# Side-chain replacements in a nanobody against a nucleotidyltransferase family protein

The target is a nucleotidyltransferase family protein from Methanosarcinales.

Target sequence: MKNLQDIRTDLSFMKDHEVVVFGSYASKRADKRSDIDIAVITREKDRNRCMEIWKEILGKAPATYDIKIFELLPLHIKASLIQNYEVVFGNRLDISEYFYNFRKLWNDMKYRFKENQFQSTKEKIMALERYRRSPRRYRV

Starting nanobody (the binder), numbered sequentially like the target: EVQLQASGGGLVQAGGSLRLSCAASRSLYSLKWMGWYRQAPGKQRELVASITSDGRTSYPDSVKGRFAISRDNAENTVYLQMNSLKPEDTAVYYCNTITEEYEPFWGQGTQVTVSS

The two are predicted to dock like this:
């Protein structure tokens, strides 16, 4: 199984990007010849710009790597990723700060749903509407 | 869970032509982008043609003017016409898509060999 230094060597063409490994590799649950999930952090809000970056880097990595763009991931996948990842390239603190906004949003949403405890369907709908109206929404 | 089936590869003499096909298992209108990549032995895979859902095409300088990508929405198939082939075009050619859900899928490769 490849270690983090092996991943850095294989993905050196991306050394100037912020790059993390996540999924089963980061959780230490990769127990077969699974693809290694890699997320590139673009800090781009424009999905078309994210797509152009993706086109450039797709295919340059060995087939064992599943390359994704963080900003294009569904919110629930982003939430899972930011709780358990390892840095391949980039400053760990800068990446953690960037993830803080998503972590905070997800924790607020998770807390409201853990109250399970919405008293009615109306309360559940209202909570979802407030979430959807958040100015820093990164939903698909 | 998009299946891509690439075909049309083969052996051709330099200066010749080949047409590759990539059939998709779902409507091309549900795909944001389709592209052709190639990989020669010992080299990185490189993008050689792409086409968006609205029909915009793109090519690197190494193949511009010789390769043409097109789409047939009725057959859910994307084509790569390769003309004026050179020995350096020898590679395994792969088609790839990115869906409306931002998921990438790859087809199996098809071998293109250009003899001098």
């Amino acid at each position: 199984m490849k270690n983090l230094q092996d991943i850095r060597t294989d993905l050196s063409f991306m050394k100037d990007h912020e790059v993390v490994v996540f999924g089963s590799y980061a959780s230490k649950r990769a127990d077969k010849r699974s693809d290694i999930d890699i997320a590139v952090i673009t800090r781009e809000k424009d999905r078309n710009r994210c797509m152009e970056i993706w086109k450039e880097i797709l295919g340059k990595a060995p087939a064992t790597y599943d390359i994704k763009i963080f900003e294009l991931l569904p919110l629930h996948i982003k939430a899972s990723l930011i709780q358990n990842y390892e840095v391949v390239f980039g400053n760990r603190l800068d990446i953690s700060e960037y993830f803080y906004n998503f972590r905070k949003l997800w924790n607020d949403m998770k807390y409201r749903f853990k109250e399970n405890q919405f008293q009615s369907t109306k309360e559940k709908i209202m909570a979802l509407e407030r979430y959807r109206r958040s100015p820093r929404r990164y939903r698909v | 869970e998009v299946q891509l089936q690439a075909s049309g590869g083969g052996l051709v003499q330099a200066g010749g032509s080949l047409r590759l096909s990539c059939a998709a298992s779902r409507s091309l209108y549900s795909l944001k982008w389709m592209g052709w990549y190639r990989q020669a032995p010992g080299k990185q895979r490189e993008l050689v043609a792409s086409i968006t859902s609205d029909g915009r095409t793109s090519y690197p300088d190494s193949v511009k003017g010789r390769f043409a990508i097109s789409r047939d929405n009725a057959e859910n198939t994307v084509y790569l016409q390769m003309n004026s082939l050179k020995p350096e075009d020898t590679a395994v050619y792969y088609c790839n898509t990115i869906t409306e859900e931002y998921e990438p899928f790859w087809g199996q490769g098809t071998q293109v060999t250009v003899s001098s």

All structures and outcomes here are computed from a structural model, and although plausible, none has been checked by experiment.

1. The replacement W33->L in the binder's CDR1 is predicted to boost binding. Leucine lies against target M51 and K55, just as tryptophan does. Elsewhere, binder L47 now meets K55, binder S50 forms a hydrogen bond to it, and binder P104 reaches target L58. The smaller side chain may let its neighbours settle closer to the target. This mutant becomes the parent.

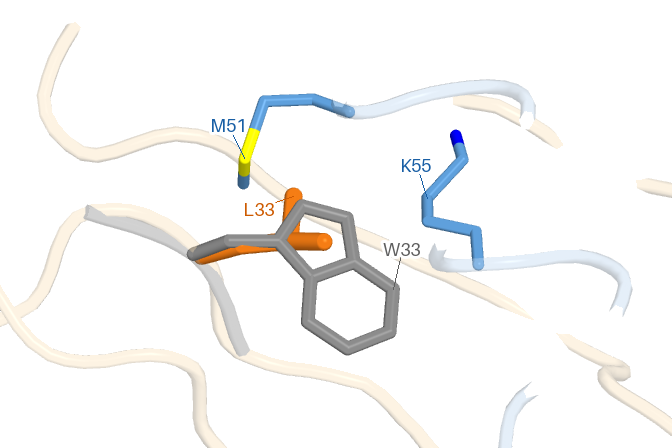
W33->L beside target M51 and K55, with the old binder laid onto the new pose, the old side chain gray, the new one orange and target residues blue. Only one of the repeated predictions is pictured each time, with dashes for its possible hydrogen bonds; the description keeps to bonds found in a majority of the models.

2. With Y102->F in CDR3, predicted affinity is lower. The parent's tyrosine rests against target M51, W54 and L72, and phenylalanine keeps these contacts while adding R47. The contacts therefore do not explain the loss, though the missing hydroxyl is the only chemical difference. Y102 stays.

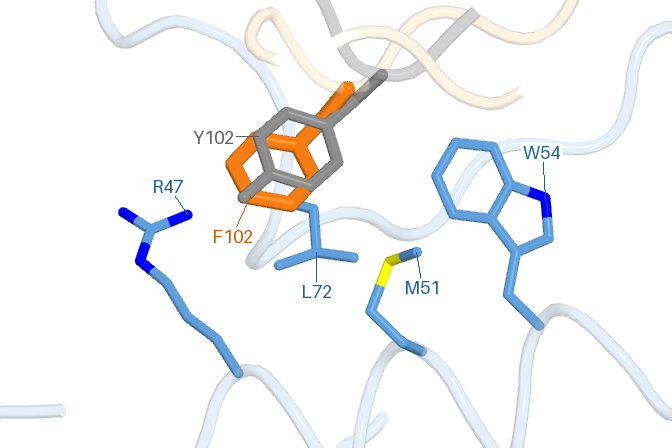
Y102->F with target R47, M51, W54 and L72.

3. Predicted affinity is higher after L33->N. Leucine touches target M51 and K55, whereas asparagine touches only K55, and binder L47 loses its contact with that lysine. The gain thus comes despite less packing. A small polar amide may be a better neighbour for the charged end of a lysine than a hydrocarbon is. N33 is carried forward in the new parent.

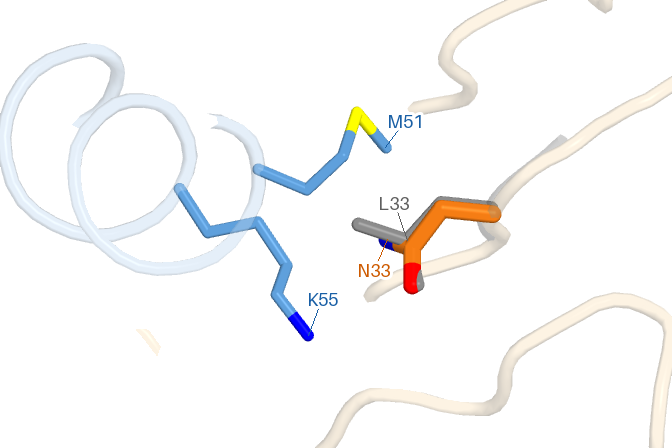
L33->N with target M51 and K55.

4. K32->F, in CDR1, is predicted to diminish binding sharply. The parent's lysine only grazes target M51, and the model finds no reliable placement for the mutant on the target. So faint a contact cannot account for the loss, but a bulky ring might disturb the loop. The parent keeps K32.

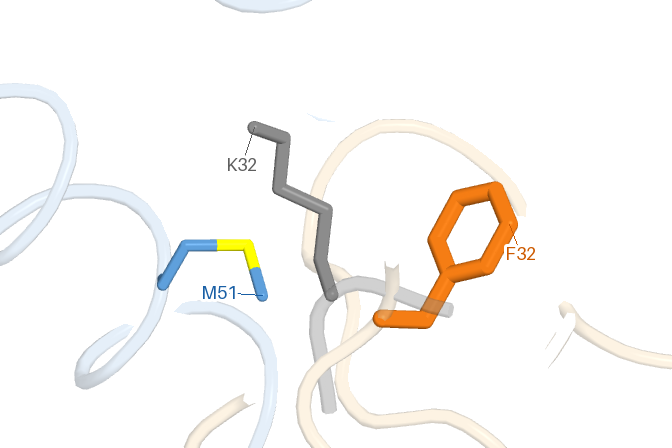
K32->F near target M51, with the mutant laid onto the parent's pose.

5. For I98->T in CDR3, predicted affinity is far lower. Isoleucine sits against target M51, W54 and L58, a hydrophobic patch on a helix, while the threonine mutant has no dependable modelled complex. Threonine keeps the branch at the beta carbon but is shorter and polar, so it probably covers this patch poorly. I98 is retained.

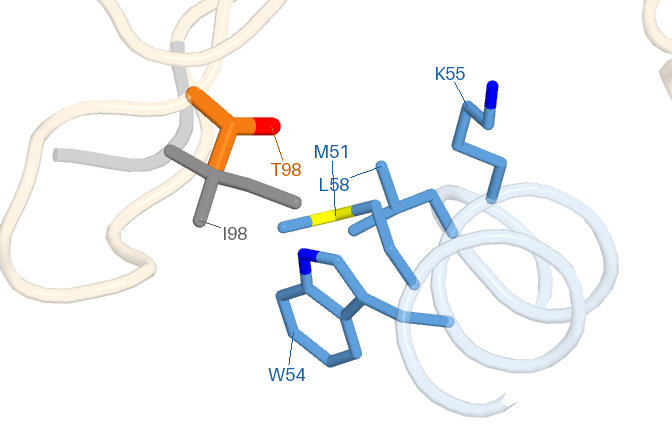
I98->T with target M51, W54, K55 and L58.

6. A large drop in predicted affinity follows S50->L in CDR2. The parent's serine forms a hydrogen bond to target K55, and with leucine the model cannot settle on a binding arrangement. Leucine has no group to accept that bond, and its extra bulk may also crowd the lysine. The serine remains.

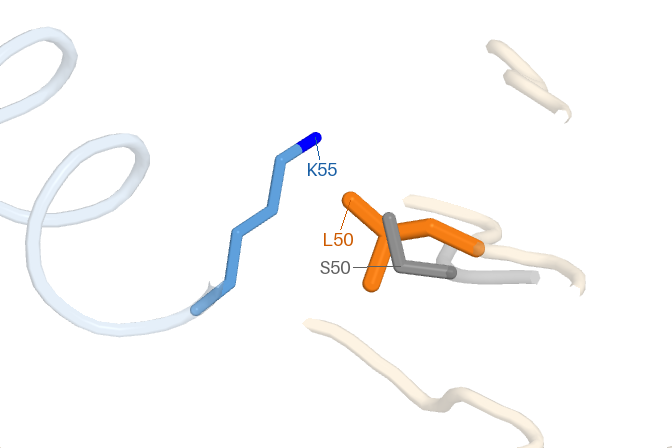
S50->L with target K55.

7. The N96->I mutant, altered at the base of CDR3, has much lower predicted affinity. Asparagine makes only marginal contact with target L58. A hydrophobic replacement might seem to suit that neighbour, yet the mutant cannot be docked with any certainty. The contacts leave this unexplained, though N96 may help shape the binder itself. The parent is unchanged.

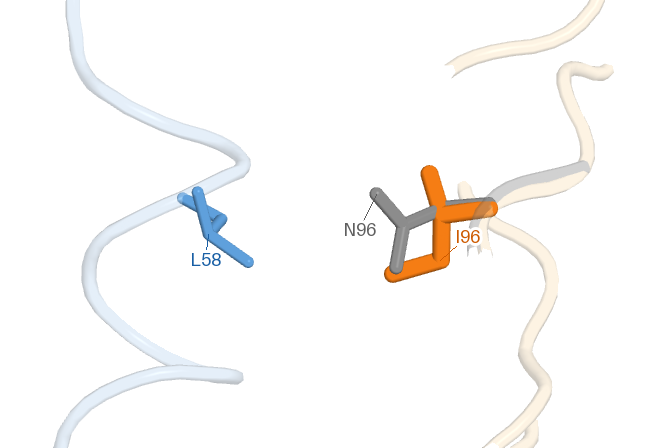
N96->I near target L58, with the mutant laid onto the parent's pose.

8. I98->M is predicted to diminish binding greatly. The isoleucine's contacts with target M51, W54 and L58 give way to a complex too uncertain to interpret. Methionine is hydrophobic, but it is also longer, unbranched and more flexible, which suggests that hydrophobicity alone is not enough here. Isoleucine stays.

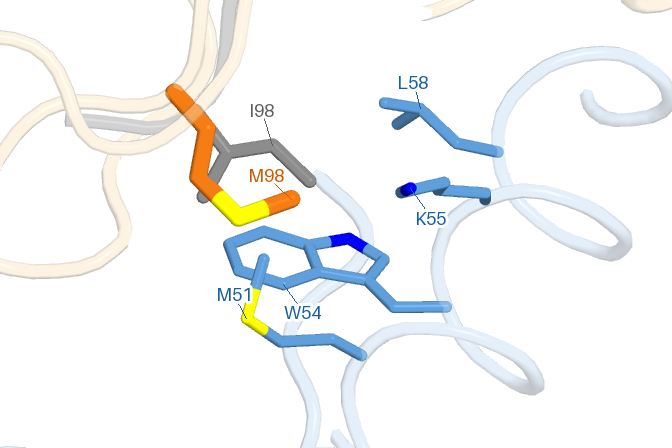
I98->M with target M51, W54, K55 and L58.

9. With I98->L, predicted affinity falls steeply. Leucine has the same atoms as isoleucine but branches one carbon farther from the backbone, and the model gives no trustworthy fit to target M51, W54 and L58. Together with the threonine and methionine mutants, this points to a need for both the shape and the nonpolar character of isoleucine. The parent keeps I98.

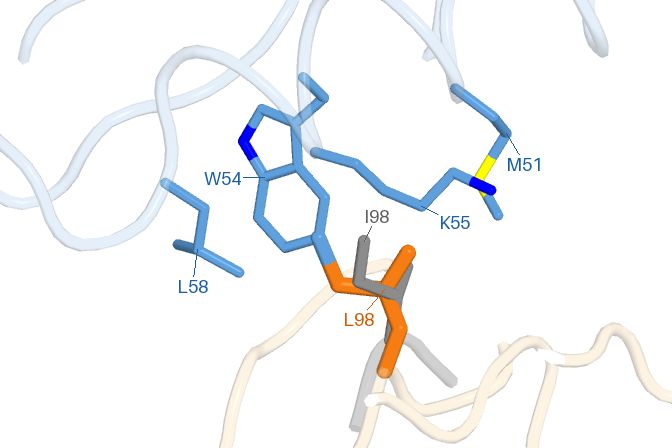
I98->L with target M51, W54, K55 and L58.

10. The replacement N33->I lowers predicted affinity. Asparagine contacts target K55 alone, while isoleucine also reaches M51. Tryptophan, leucine and isoleucine all touch that methionine, and all fare less well than asparagine. Polarity beside K55 thus appears to be worth more at this position than extra hydrophobic contact. N33 remains.

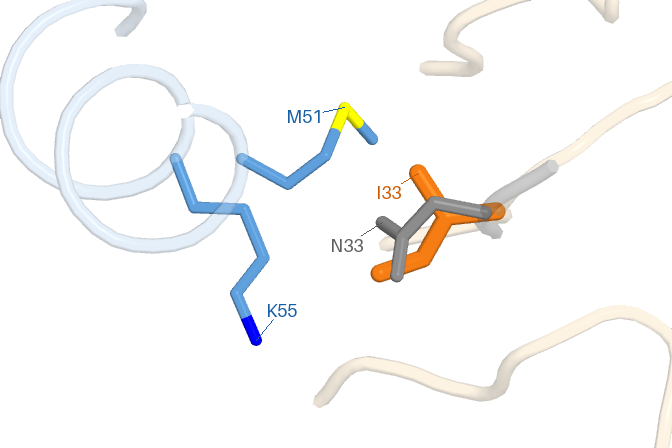
N33->I with target M51 and K55.

11. Y102->E is predicted to diminish binding. In the current parent, tyrosine lies against target R47, M51, W54 and L72. Glutamate forms a salt bridge with R47 and still touches W54, but gives up M51 and L72. Binder L47 regains contact with target K55, while binder K32 comes close to the like charge of target R47. The salt bridge apparently does not repay the lost ring packing and this possible repulsion, and Y102 is kept.

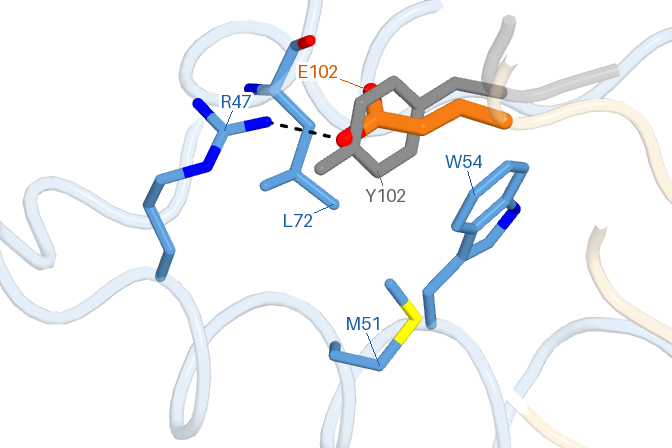
Y102->E with target R47, M51, W54 and L72.

12. Predicted affinity is lower for P104->M in CDR3. In this parent, proline contacts target W54, and methionine extends to L58 as well. However, binder I98 loses its own contact with L58, and the salt bridge between binder E103 and target K68 disappears. The added contact seems too little to offset these changes, so proline stays.

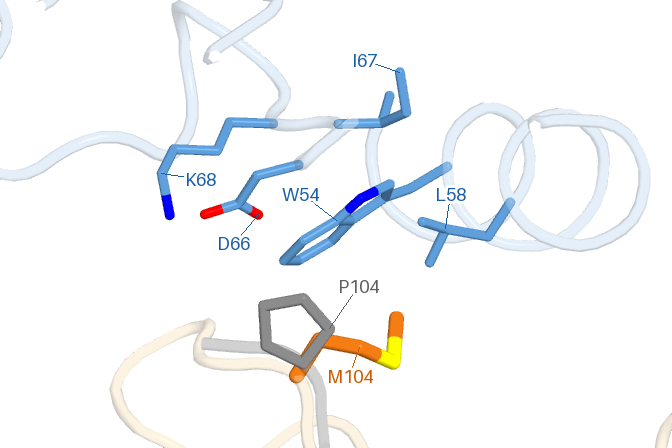
P104->M with target W54, L58, D66, I67 and K68.

13. P104->G brings a decrease in predicted affinity. Glycine, lacking a side chain, only brushes target W54, where proline sits against it. Binder I98 again loses target L58, and binder E103 again loses its salt bridge to target K68. Glycine probably loosens the loop while offering nothing in return. The parent retains P104.

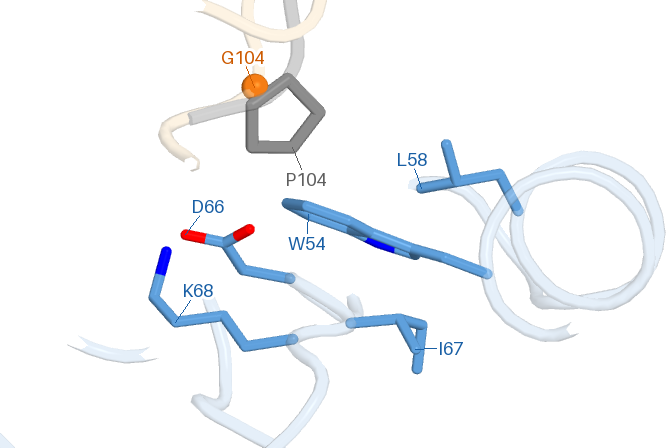
P104->G with target W54, L58, D66, I67 and K68.

14. After R56->I in CDR2, predicted affinity is essentially unchanged. Arginine has only a glancing contact with target N48, and isoleucine makes no consistent contact with the target. Indifference to such a change in charge and shape suggests that this position lies at the margin of the interface. The replacement is not carried forward.

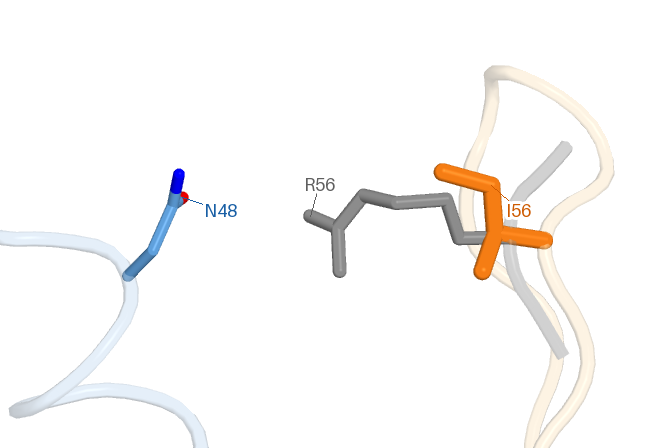
R56->I with target N48.

15. The Y102->T mutant has far lower predicted affinity. Of the tyrosine's partners, target R47, M51, W54 and L72, threonine keeps only W54. Binder K32 now touches M51 but also approaches the positive charge of R47. Like glutamate, threonine leaves much of the surface uncovered, and it has no compensating salt bridge, which may explain the larger loss. Y102 stays.

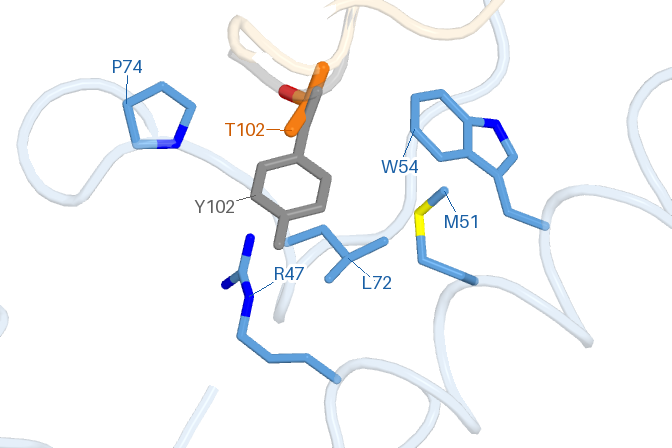
Y102->T with target R47, M51, W54, L72 and P74.

16. P104->Y is predicted to boost binding. Where proline touches target W54, tyrosine lies against W54, L58 and I67, and forms hydrogen bonds to D66 and the backbone of I67. The salt bridge from binder E103 to target K68 is lost, as with methionine and glycine, but binder I98 keeps its contact with L58. Tyrosine probably outweighs the loss by combining a broad ring with a polar group that reaches the target's strand. Y104 is adopted.

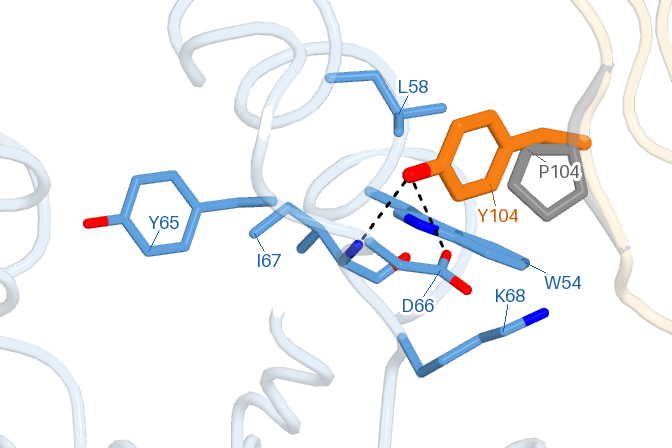
P104->Y with target W54, L58, Y65, D66, I67 and K68.

The best design overall carries W33->N, reached by way of leucine, and P104->Y. Its predicted affinity is far higher than that of the starting nanobody, and its interface is modelled with confidence.

Final sequence: EVQLQASGGGLVQAGGSLRLSCAASRSLYSLKNMGWYRQAPGKQRELVASITSDGRTSYPDSVKGRFAISRDNAENTVYLQMNSLKPEDTAVYYCNTITEEYEYFWGQGTQVTVSS

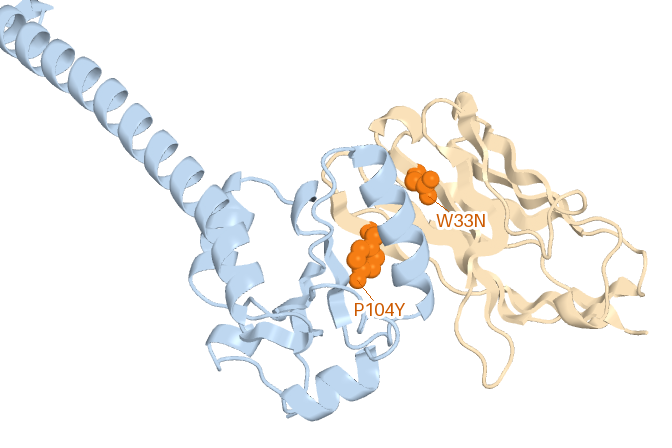
The whole final complex, with the target pale blue, the binder pale orange and the side chains that differ from the start shown as orange spheres.

Against this target, the predictions favor a closely fitted cover for the hydrophobic patch of M51, W54 and L58. Binder position 98 needs isoleucine, with even leucine and methionine poorly tolerated. A tyrosine is preferred on either side of it. Binder Y102 spans target R47, M51, W54 and L72, and forms a hydrogen bond to R47 in the final model. Binder Y104 links the patch to the strand residues D66 and I67.

Around target K55, the predictions favor small polar side chains, with binder N33 and S50 both forming hydrogen bonds to it in the final model. The binder's framework completes the interface, although no mutant tests these positions: Y37 bonds to the backbone of target K55, Y37 and R45 meet G59, Q44 meets K60, and W106 lies against L58.

The changes to avoid are hydrophobic side chains at binder positions 33 and 50, the loss of either the ring or the hydroxyl at 102, and flexible methionine or glycine at 104. Binder K32 and N96 are best left alone, since the hydrophobic replacement tried at each is very costly in the model despite their slight contact with the target.